# Designing a nanobody against pterin-4-alpha-carbinolamine dehydratase

How can a binder cover greasy side chains and exposed backbone while also satisfying the charged and polar groups beside them? That is the problem posed by this patch of helix, strand and loop on pterin-4-alpha-carbinolamine dehydratase from Chromatiaceae. The structures and binding effects described here are all computed predictions, not measurements.

Target sequence: MSVPISEADVSGTAAGYPWRRRERPLRLERKLVFADYELLREFLQRAGDLSEETGIYPNLSFGRTYVNLTLFADEQSGELTAESERFALRIDNLVEPPEEPMP

Starting nanobody: QVQLQESGGGLVQAGGSLRLSCAASGSIFSTSTMGWYRQAPGKQRELVAHSEPGGSTGYADSVKGRFTISRDNAKNTVYLQMNSLKPEDTAVYYCNAFRWTRGRGLSDYWGQGTQVTVSS

Structure prediction before any mutation:
């Protein structure tokens, strides 16, 4: 389990846990910042492919270099579904540097 | 089906003006980020201006103060007013409609382009 990084620990380059849990309504939020619009568009293409594969479609707003994603809790249960949490992890893999390969 | 049709390109002397239009078919115009891009021979495509559905606009530094993007939702048309044109503005200009919707994902549509040539 990742430990959140406070704002004092991050000066605008590296971040800790990338998704913020919010209440009322329960949701996960992530903001992504890209060096340029071409990178942003490439990300949205990959996120779109992932949504088609999984059936999970986040709420999403974007500008020239930023994307805001929101994954809401299931309306019936009031809880974040395992599918939504796995989707969030797969989004992280799209934007994070590759980790050391597993043997 | 969404189709984007650019018009208004042509040959103009430096210092002159042109107005580009892009008419969009279909129902997506009012909810899309509309953009103008350009590509000069041998160069990569670059964003010139964009207009978000909420009214925000943005411009490349090279055209700021000279170009103005506007939209007419009733006509499903976005415009690029280009003033004080310079030879370096010579390029094919493309219209783009770009949006994300819950349940459908990404939609990204491009026109065929219109040539703008600025002579000195």
């Amino acid at each position: 389990m990742s430990v959140p990084i406070s704002e004092a620990d991050v000066s605008g380059t590296a971040a800790g846990y990338p998704w913020r849990r919010r209440e009322r309504p329960l949701r996960l939020e992530r903001k992504l910042v890209f060096a340029d619009y071409e990178l942003l568009r490439e990300f949205l293409q990959r996120a779109g492919d992932l949504s088609e594969e999984t059936g999970i479609y986040p709420n999403l707003s974007f500008g020239r270099t930023y994307v805001n994603l929101t994954l809401f809790a299931d309306e019936q249960s009031g809880e974040l579904t395992a599918e939504s949490e796995r989707f969030a992890l797969r989004i992280d893999n799209l934007v994070e540097p590759p980790e050391e390969p597993m043997p | 089906q969404v189709q984007l049709q650019e018009s208004g390109g042509g040959l103009v002397q430096a210092g002159g003006s042109l107005r580009l239009s892009c008419a969009a078919s279909g129902s997506i115009f009012s909810t899309s980020t509309m953009g103008w891009y350009r590509q000069a021979p041998g160069k990569q495509r670059e964003l010139v201006a964009h207009s978000e559905p909420g009214g925000s606009t943005g411009y490349a530094d090279s055209v700021k103060g000279r170009f103005t993007i506007s939209r007419d939702n009733a006509k499903n048309t976005v415009y690029l007013q280009m003033n004080s044109l310079k030879p370096e503005d010579t390029a094919v200009y493309y219209c783009n409609a770009f949006r994300w919707t819950r349940g459908r994902g990404l939609s990204d549509y491009w026109g065929q382009g219109t040539q703008v040539t600025v002579s000195s």

Numbering is sequential along each chain and follows no antibody scheme. At the start, the nanobody's third binding loop, CDR3, lays Phe98, Trp100 and Leu106 against the target, while its Asn96 and Asp108 engage the target's Arg41. Every replacement is made in the nanobody, and each design is compared with the baseline, the best design so far.

## Trp100Tyr

Is Trp100Tyr bad news for binding? Yes, predicted binding falls. In the baseline, Trp100 rests against the target's Ala47, Gly48, Pro58 and Leu60 and hydrogen-bonds to the Pro58 backbone. With tyrosine, the nanobody cannot be placed reliably. The smaller ring probably covers less surface, and its hydroxyl may be poorly positioned to stand in for the indole NH.

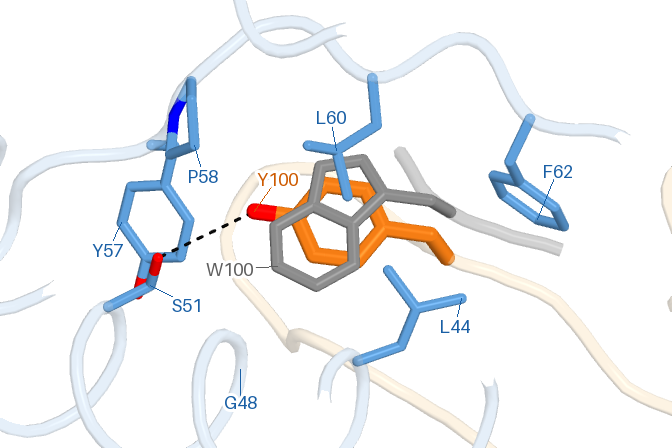
Trp100Tyr near target Gly48, Pro58 and Leu60, with the old side chain gray, the new one orange and the target's residues blue. Each close-up shows one of several predicted models, with close polar atoms joined by dashes; the description keeps to bonds found in a majority of the models.

## Ser30Arg + Trp100Tyr

Should Ser30Arg + Trp100Tyr be considered a gain-of-binding variant? No, it is predicted to lose binding. Ser30, in CDR1, has no lasting contact with the target, and the modelled complex is again uncertain. Since Trp100Tyr is a setback by itself, the arginine seems to offer no rescue.

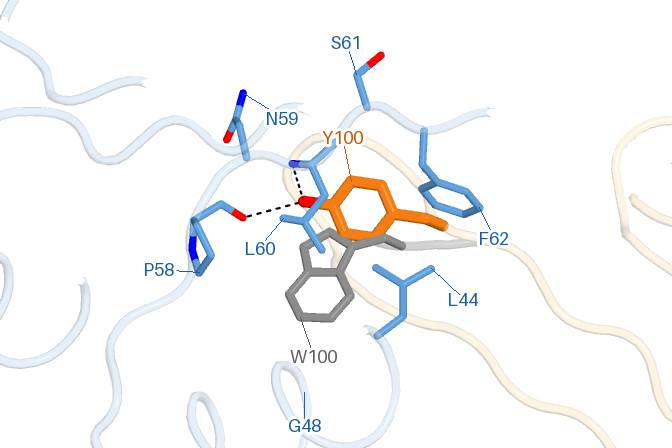
Trp100Tyr near target Leu44, Pro58 and Leu60.

## Arg99Gly + Leu106Glu

Does Arg99Gly + Leu106Glu reduce the nanobody's hold on the target? Yes, the predicted hold is reduced. Arg99 only grazes the target's Phe62, whereas Leu106 leans on Leu44 and Gln45 in its helix. No dependable arrangement emerges for the variant. A carboxylate may suit that leucine contact poorly, and glycine may loosen CDR3, but their effects cannot be separated.

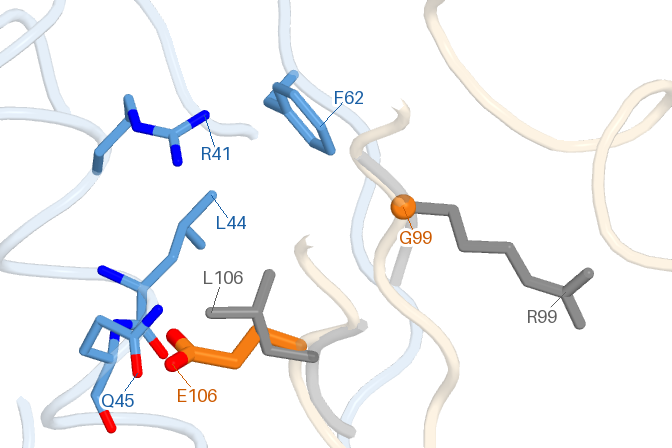
Arg99Gly + Leu106Glu, overlaid on the earlier pose, with target Leu44, Gln45 and Phe62.

## Arg99Pro + Arg102Phe

Would Arg99Pro + Arg102Phe be a stronger or a weaker candidate? Weaker, the prediction suggests. The baseline's Arg102 lies against the target's Tyr57 and its Arg99 skims Phe62, but the variant's position is unresolved. Phenylalanine could in principle stack with tyrosine, while proline could distort the backbone just before Trp100. Either replacement might be responsible.

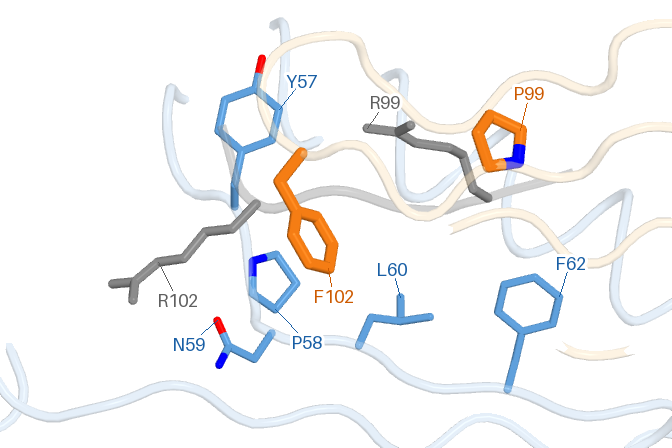
Arg99Pro + Arg102Phe, overlaid on the earlier pose, with target Tyr57, Pro58 and Phe62.

## Trp100Leu + Gly103Tyr

Is Trp100Leu + Gly103Tyr worth synthesizing for tighter binding? No, it is expected to bind worse, and no trustworthy complex results. Leucine is greasy, but it has neither tryptophan's broad face nor a side-chain donor for the target's Pro58 backbone. Tyrosine meanwhile adds bulk where Gly103 just brushes the target's Tyr57, which could also contribute.

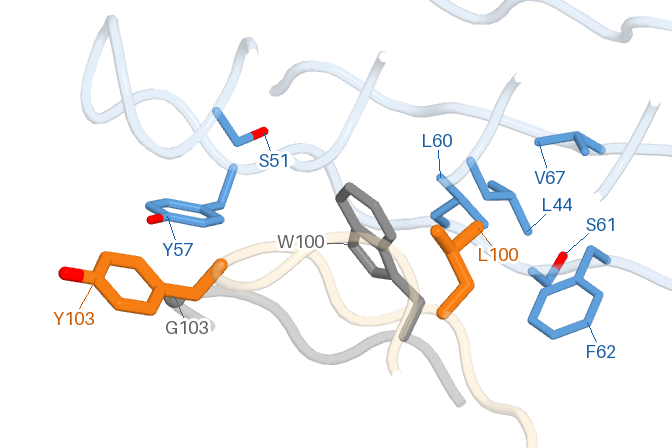
Trp100Leu + Gly103Tyr, overlaid on the earlier pose, with target Leu44, Tyr57 and Leu60.

## Phe98Leu

How does binding turn out with Phe98Leu? It is greatly improved in the prediction. Phe98 sits against the target's Arg41, Leu44 and Phe62. Leucine keeps Arg41 and Phe62 and gives up Leu44, while the nanobody's Thr33, in CDR1, now reaches Phe62 too.

A plausible reading is that the smaller, more adaptable side chain preserves the hydrophobic contact while letting the surrounding surfaces settle together. Phe98Leu becomes the baseline.

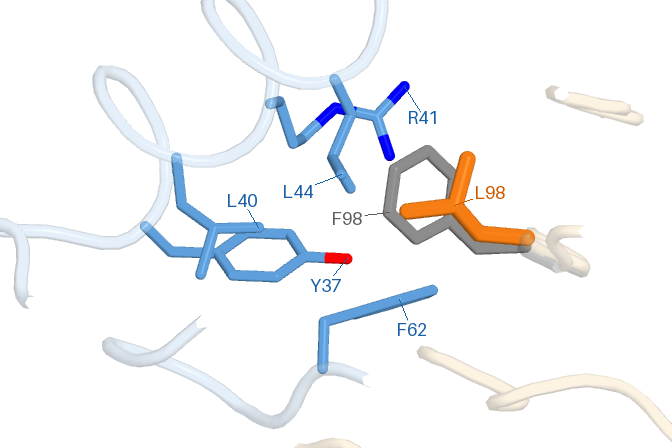
Phe98Leu among target Arg41, Leu44 and Phe62.

## Asn96Leu + Arg102Gly

Is Asn96Leu + Arg102Gly bad news for binding? Yes, the predicted loss is large. Asn96 hydrogen-bonds to the target's Arg41, while Arg102 now only skims its Tyr57 and Asn59. The variant has no convincing placement. Losing the hydrogen bond looks the likelier cause, though this pair alone cannot establish that.

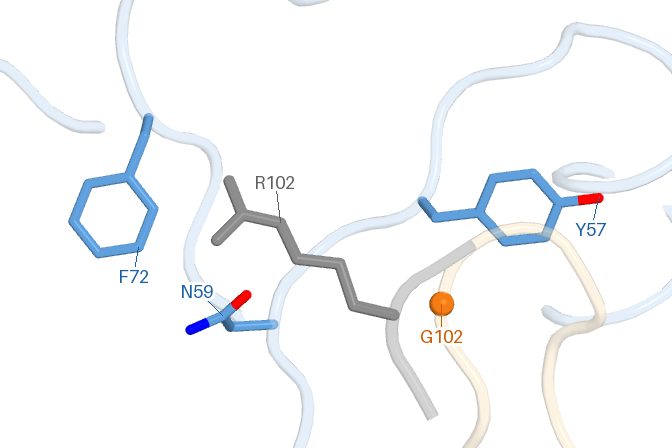
Arg102Gly, overlaid on the earlier pose, with target Tyr57 and Asn59.

## Glu52Tyr + Arg102Gln

Does Glu52Tyr + Arg102Gln count as a gain-of-binding variant? No, it loses predicted binding. In CDR2, Glu52 meets the target's Gly63, and tyrosine extends that contact to Phe62. Gln102 settles against the target's Asn59, which arginine only brushed. Elsewhere, the nanobody's His50 meets the target's Tyr37, and its Asp108 hydrogen-bonds to Gln45.

These added contacts do not explain the decline, and they show that touching more of the target need not make a better design.

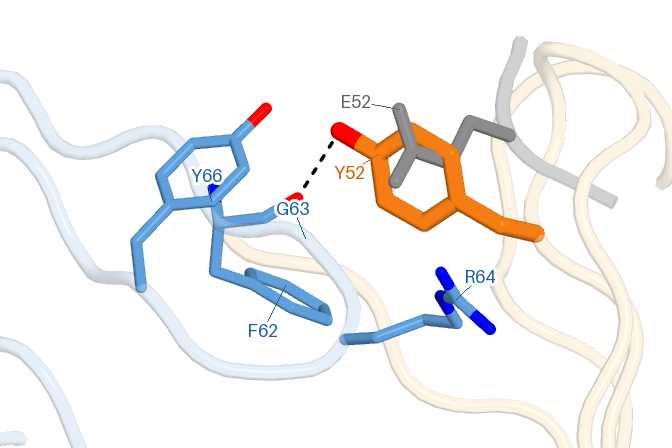
Glu52Tyr beside target Phe62, Gly63 and Arg64.

## Asn96Leu

Does Asn96Leu by itself reduce the nanobody's hold? Yes, the predicted hold is sharply reduced, and the binding geometry becomes uncertain. Leucine is close to asparagine in size but cannot accept a hydrogen bond from the target's Arg41. Presumably that charged group needs a polar partner here. This replacement is enough to account for the earlier loss with Asn96Leu + Arg102Gly.

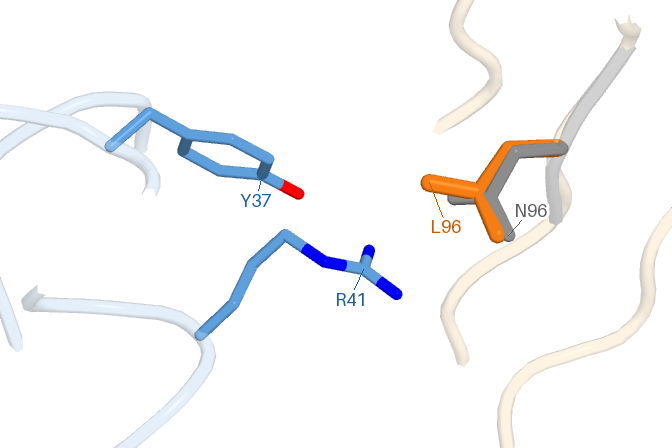
Asn96Leu, overlaid on the earlier pose, with target Tyr37 and Arg41.

## Leu106Phe

Would Leu106Phe make a stronger or a weaker candidate? Weaker, as modelled. Phenylalanine touches the same target residues as leucine, Leu44 and Gln45, but the hydrogen bond from the nanobody's Asn96 to the target's Arg41 disappears. The larger ring may nudge the nanobody enough to disturb that bond.

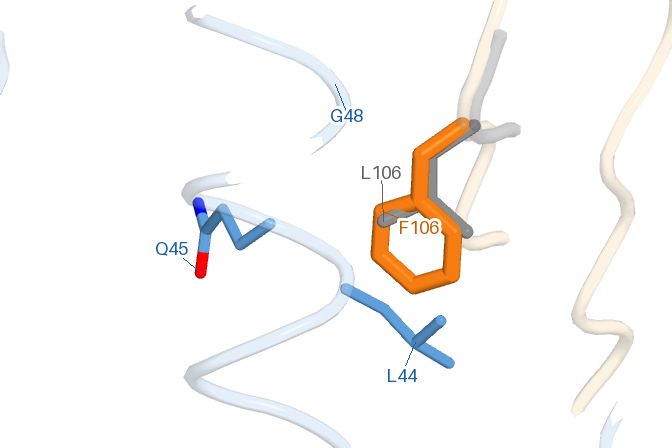
Leu106Phe against target Leu44, Gln45 and Gly48.

## Arg102Gly + Gly103Arg

Is Arg102Gly + Gly103Arg worth making if the goal is tighter binding? Yes, it is predicted to bind better. The pair shifts an arginine one place along CDR3 without changing the net charge. Position 102 goes from grazing the target's Tyr57 and Asn59 to grazing Tyr57 and Pro58, and position 103 stays in faint contact with Tyr57. The nanobody's Asp108 gains a hydrogen bond to the target's Gln45.

Moving the glycine may let the loop sit more comfortably. The new bond is unlikely to be the whole explanation, since it also appears with Glu52Tyr + Arg102Gln. Neither replacement can take the credit alone, and both join Phe98Leu in the baseline.

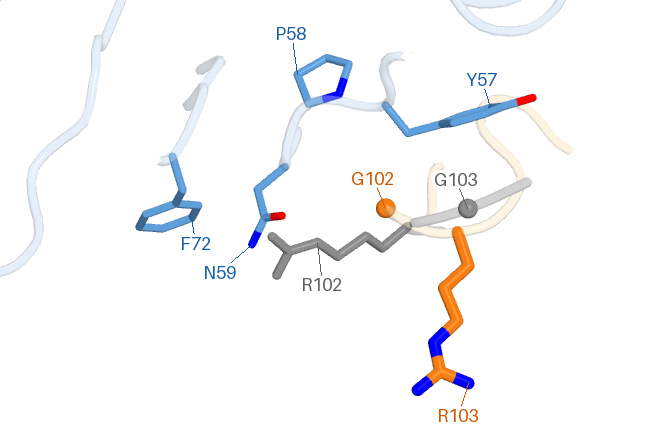
Arg102Gly + Gly103Arg near target Tyr57, Pro58 and Asn59.

## Arg104Asn

What happens to binding with Arg104Asn? It is essentially unchanged in the prediction. Both side chains only brush the target's Tyr57, so the length and charge of this CDR3 arginine appear to matter little. The baseline keeps Arg104.

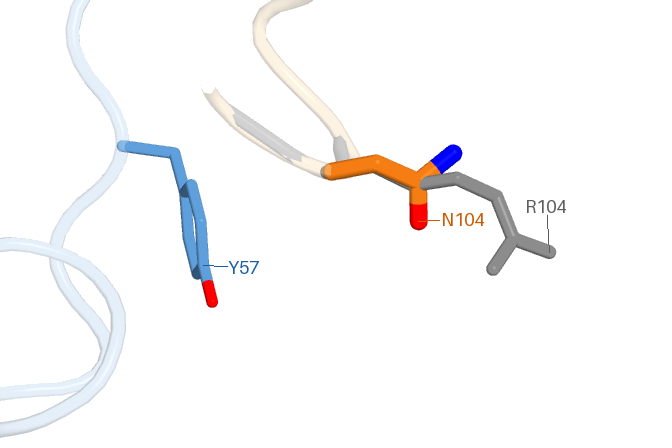
Arg104Asn beside target Tyr57.

## Trp100Val + Gly102Met

Is Trp100Val + Gly102Met bad news for binding? Yes, predicted binding drops steeply, with no reliable fit to the target. Valine is probably too short to span the target surface from Ala47 to Leu60, and its side chain cannot hydrogen-bond to Pro58. Methionine also replaces a flexible glycine near the target's Tyr57 and Pro58, so the cost may be shared.

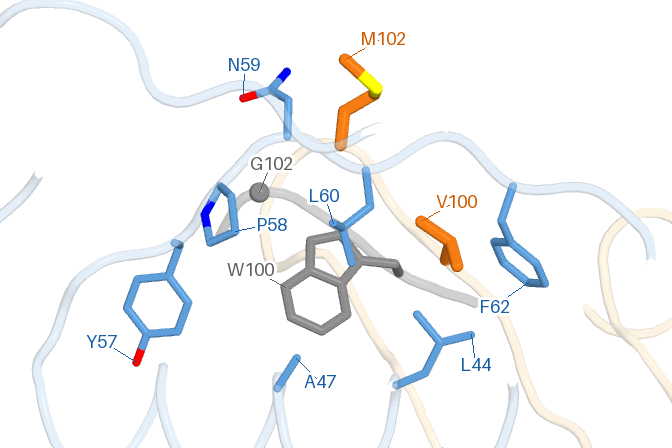
Trp100Val + Gly102Met near target Ala47, Tyr57, Pro58 and Leu60.

## Leu106Asn

Should Leu106Asn be considered a gain-of-binding variant? No, it is predicted to lose a great deal of binding. Leu106 lies against the target's Leu44 and Gln45, and with asparagine the model cannot settle on a complex. An amide of similar size is likely a poor substitute for hydrocarbon on this stretch of helix. Together with Leu106Phe, this suggests that both greasiness and shape matter.

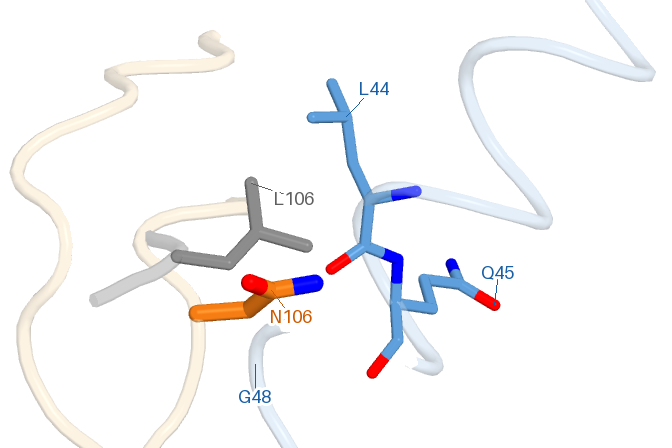
Leu106Asn, overlaid on the earlier pose, with target Leu44, Gln45 and Gly48.

## Trp100Ile + Gly105Tyr

Does Trp100Ile + Gly105Tyr loosen the hold on the target? Yes, the computed hold is much reduced, and the nanobody's placement is doubtful. Isoleucine lacks the flat ring and NH that tryptophan presents to the target's Pro58 and its neighbours. Gly105 passes lightly by the target's Tyr57, and a bulky residue there could crowd the loop. The two effects remain entangled.

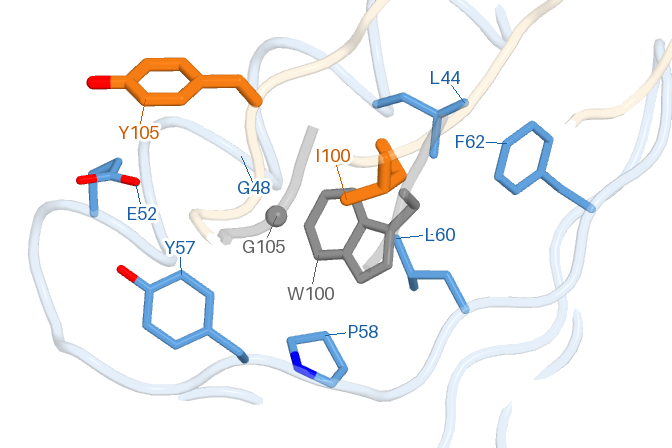
Trp100Ile + Gly105Tyr near target Gly48, Tyr57, Pro58 and Leu60.

## Glu52Asp + Leu106Phe

Would Glu52Asp + Leu106Phe be a stronger or a weaker candidate? Much weaker, by prediction, with no well-defined complex. In this baseline, Glu52 touches the target's Gly63 and hydrogen-bonds to its Arg64 backbone. Aspartate keeps the charge but may fall short of that backbone. Leu106Phe, against the target's Leu44 and Gln45, is already unfavorable in the previous baseline, so aspartate cannot be singled out.

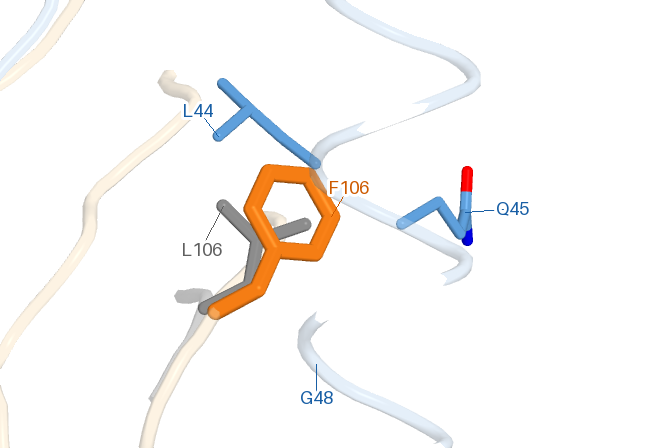
Leu106Phe near target Leu44, Gln45 and Gly48.

## Trp100Tyr in the current baseline

Is Trp100Tyr worth synthesizing in this background? No, it is expected to bind far worse. Trp100 still covers the target's Ala47, Gly48, Pro58 and Leu60 and bonds to the Pro58 backbone, and tyrosine again leaves the docking uncertain. The improvements elsewhere in CDR3 apparently do not relieve the dependence on the indole.

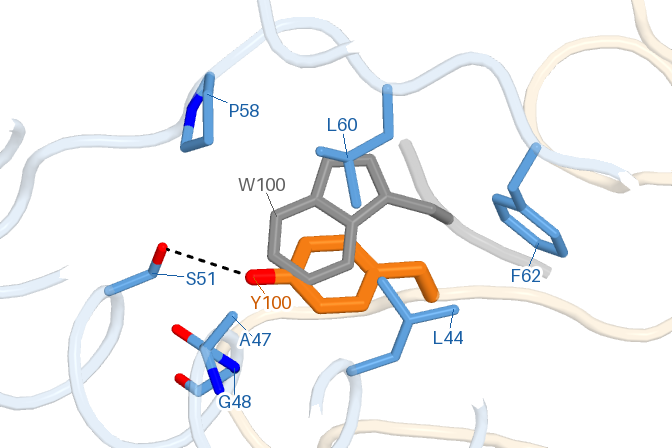
Trp100Tyr near target Ala47, Gly48, Pro58 and Leu60.

## Glu52Tyr + Leu106Ser

How does binding fare with Glu52Tyr + Leu106Ser? It is severely impaired in the prediction, which yields no credible arrangement. Tyrosine removes the carboxylate available to the target's Arg64 backbone, and small, polar serine offers little to its Leu44 and Gln45. The outcome agrees with Leu106Asn, although either replacement could contribute.

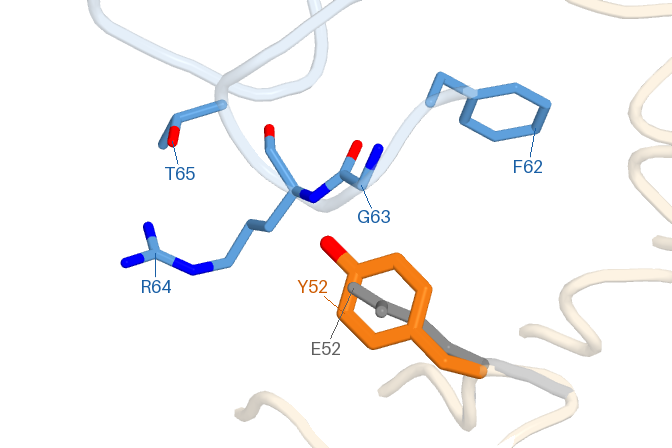
Glu52Tyr, overlaid on the earlier pose, with target Phe62, Gly63 and Arg64.

## Gly105Pro

Is Gly105Pro bad news for binding? Yes, predicted binding falls a long way, and the complex cannot be modelled with assurance. Gly105's slight contact with the target's Tyr57 hardly explains this. More likely, proline's ring forbids a backbone shape that CDR3 needs right beside Leu106.

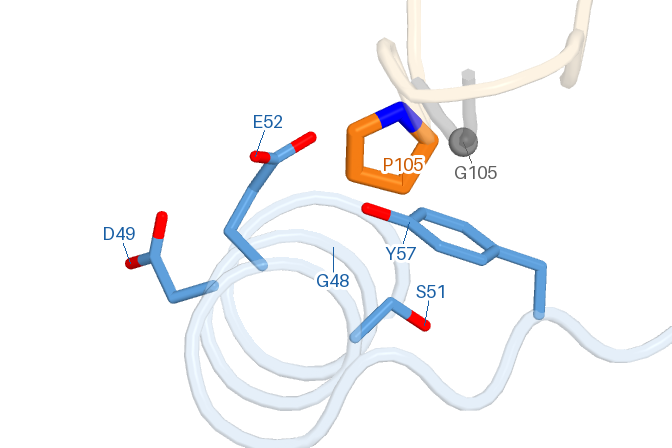
Gly105Pro near target Gly48, Ser51 and Tyr57.

## What this target wants from a binder

The best design overall is Phe98Leu + Arg102Gly + Gly103Arg. Its predicted binding is far better than that of the starting nanobody, though the modelled interface carries only moderate confidence.

Final sequence: QVQLQESGGGLVQAGGSLRLSCAASGSIFSTSTMGWYRQAPGKQRELVAHSEPGGSTGYADSVKGRFTISRDNAKNTVYLQMNSLKPEDTAVYYCNALRWTGRRGLSDYWGQGTQVTVSS

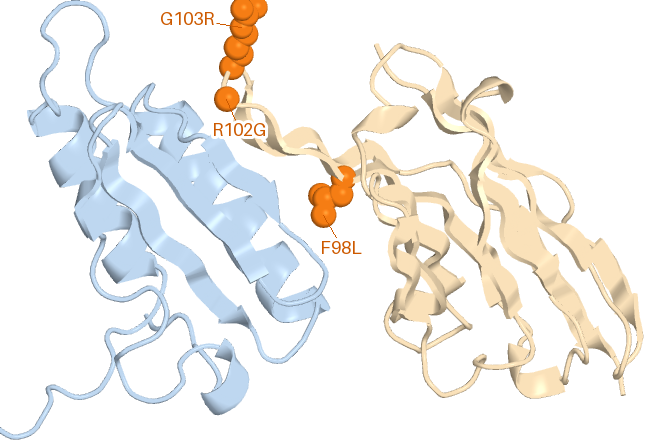
The whole final complex, with the target pale blue, the nanobody pale orange and the side chains that differ from the start as orange spheres.

The predictions favor three well-fitted hydrophobic side chains in CDR3. Position 100 calls for tryptophan, covering the target's Ala47, Gly48, Pro58 and Leu60 and bonding to the Pro58 backbone. Leucine is preferred to phenylalanine both at 98, against the target's Arg41 and Phe62, and at 106, against its Leu44 and Gln45.

Around these, the models favor polar partners. The nanobody's Asn96 hydrogen-bonds to the target's Arg41. Its Asp108 forms a salt bridge with that arginine and a hydrogen bond with Gln45, while its Glu52 reaches the Arg64 backbone. The evidence is firmest for Asn96, since Asp108 is never replaced and Glu52 changes only in pairs. At the loop tip, Gly102 with Arg103 is the favored order, and position 104 tolerates asparagine.

The predictions argue against shrinking Trp100, putting leucine at 96, making 106 polar or aromatic, and stiffening 105 with proline.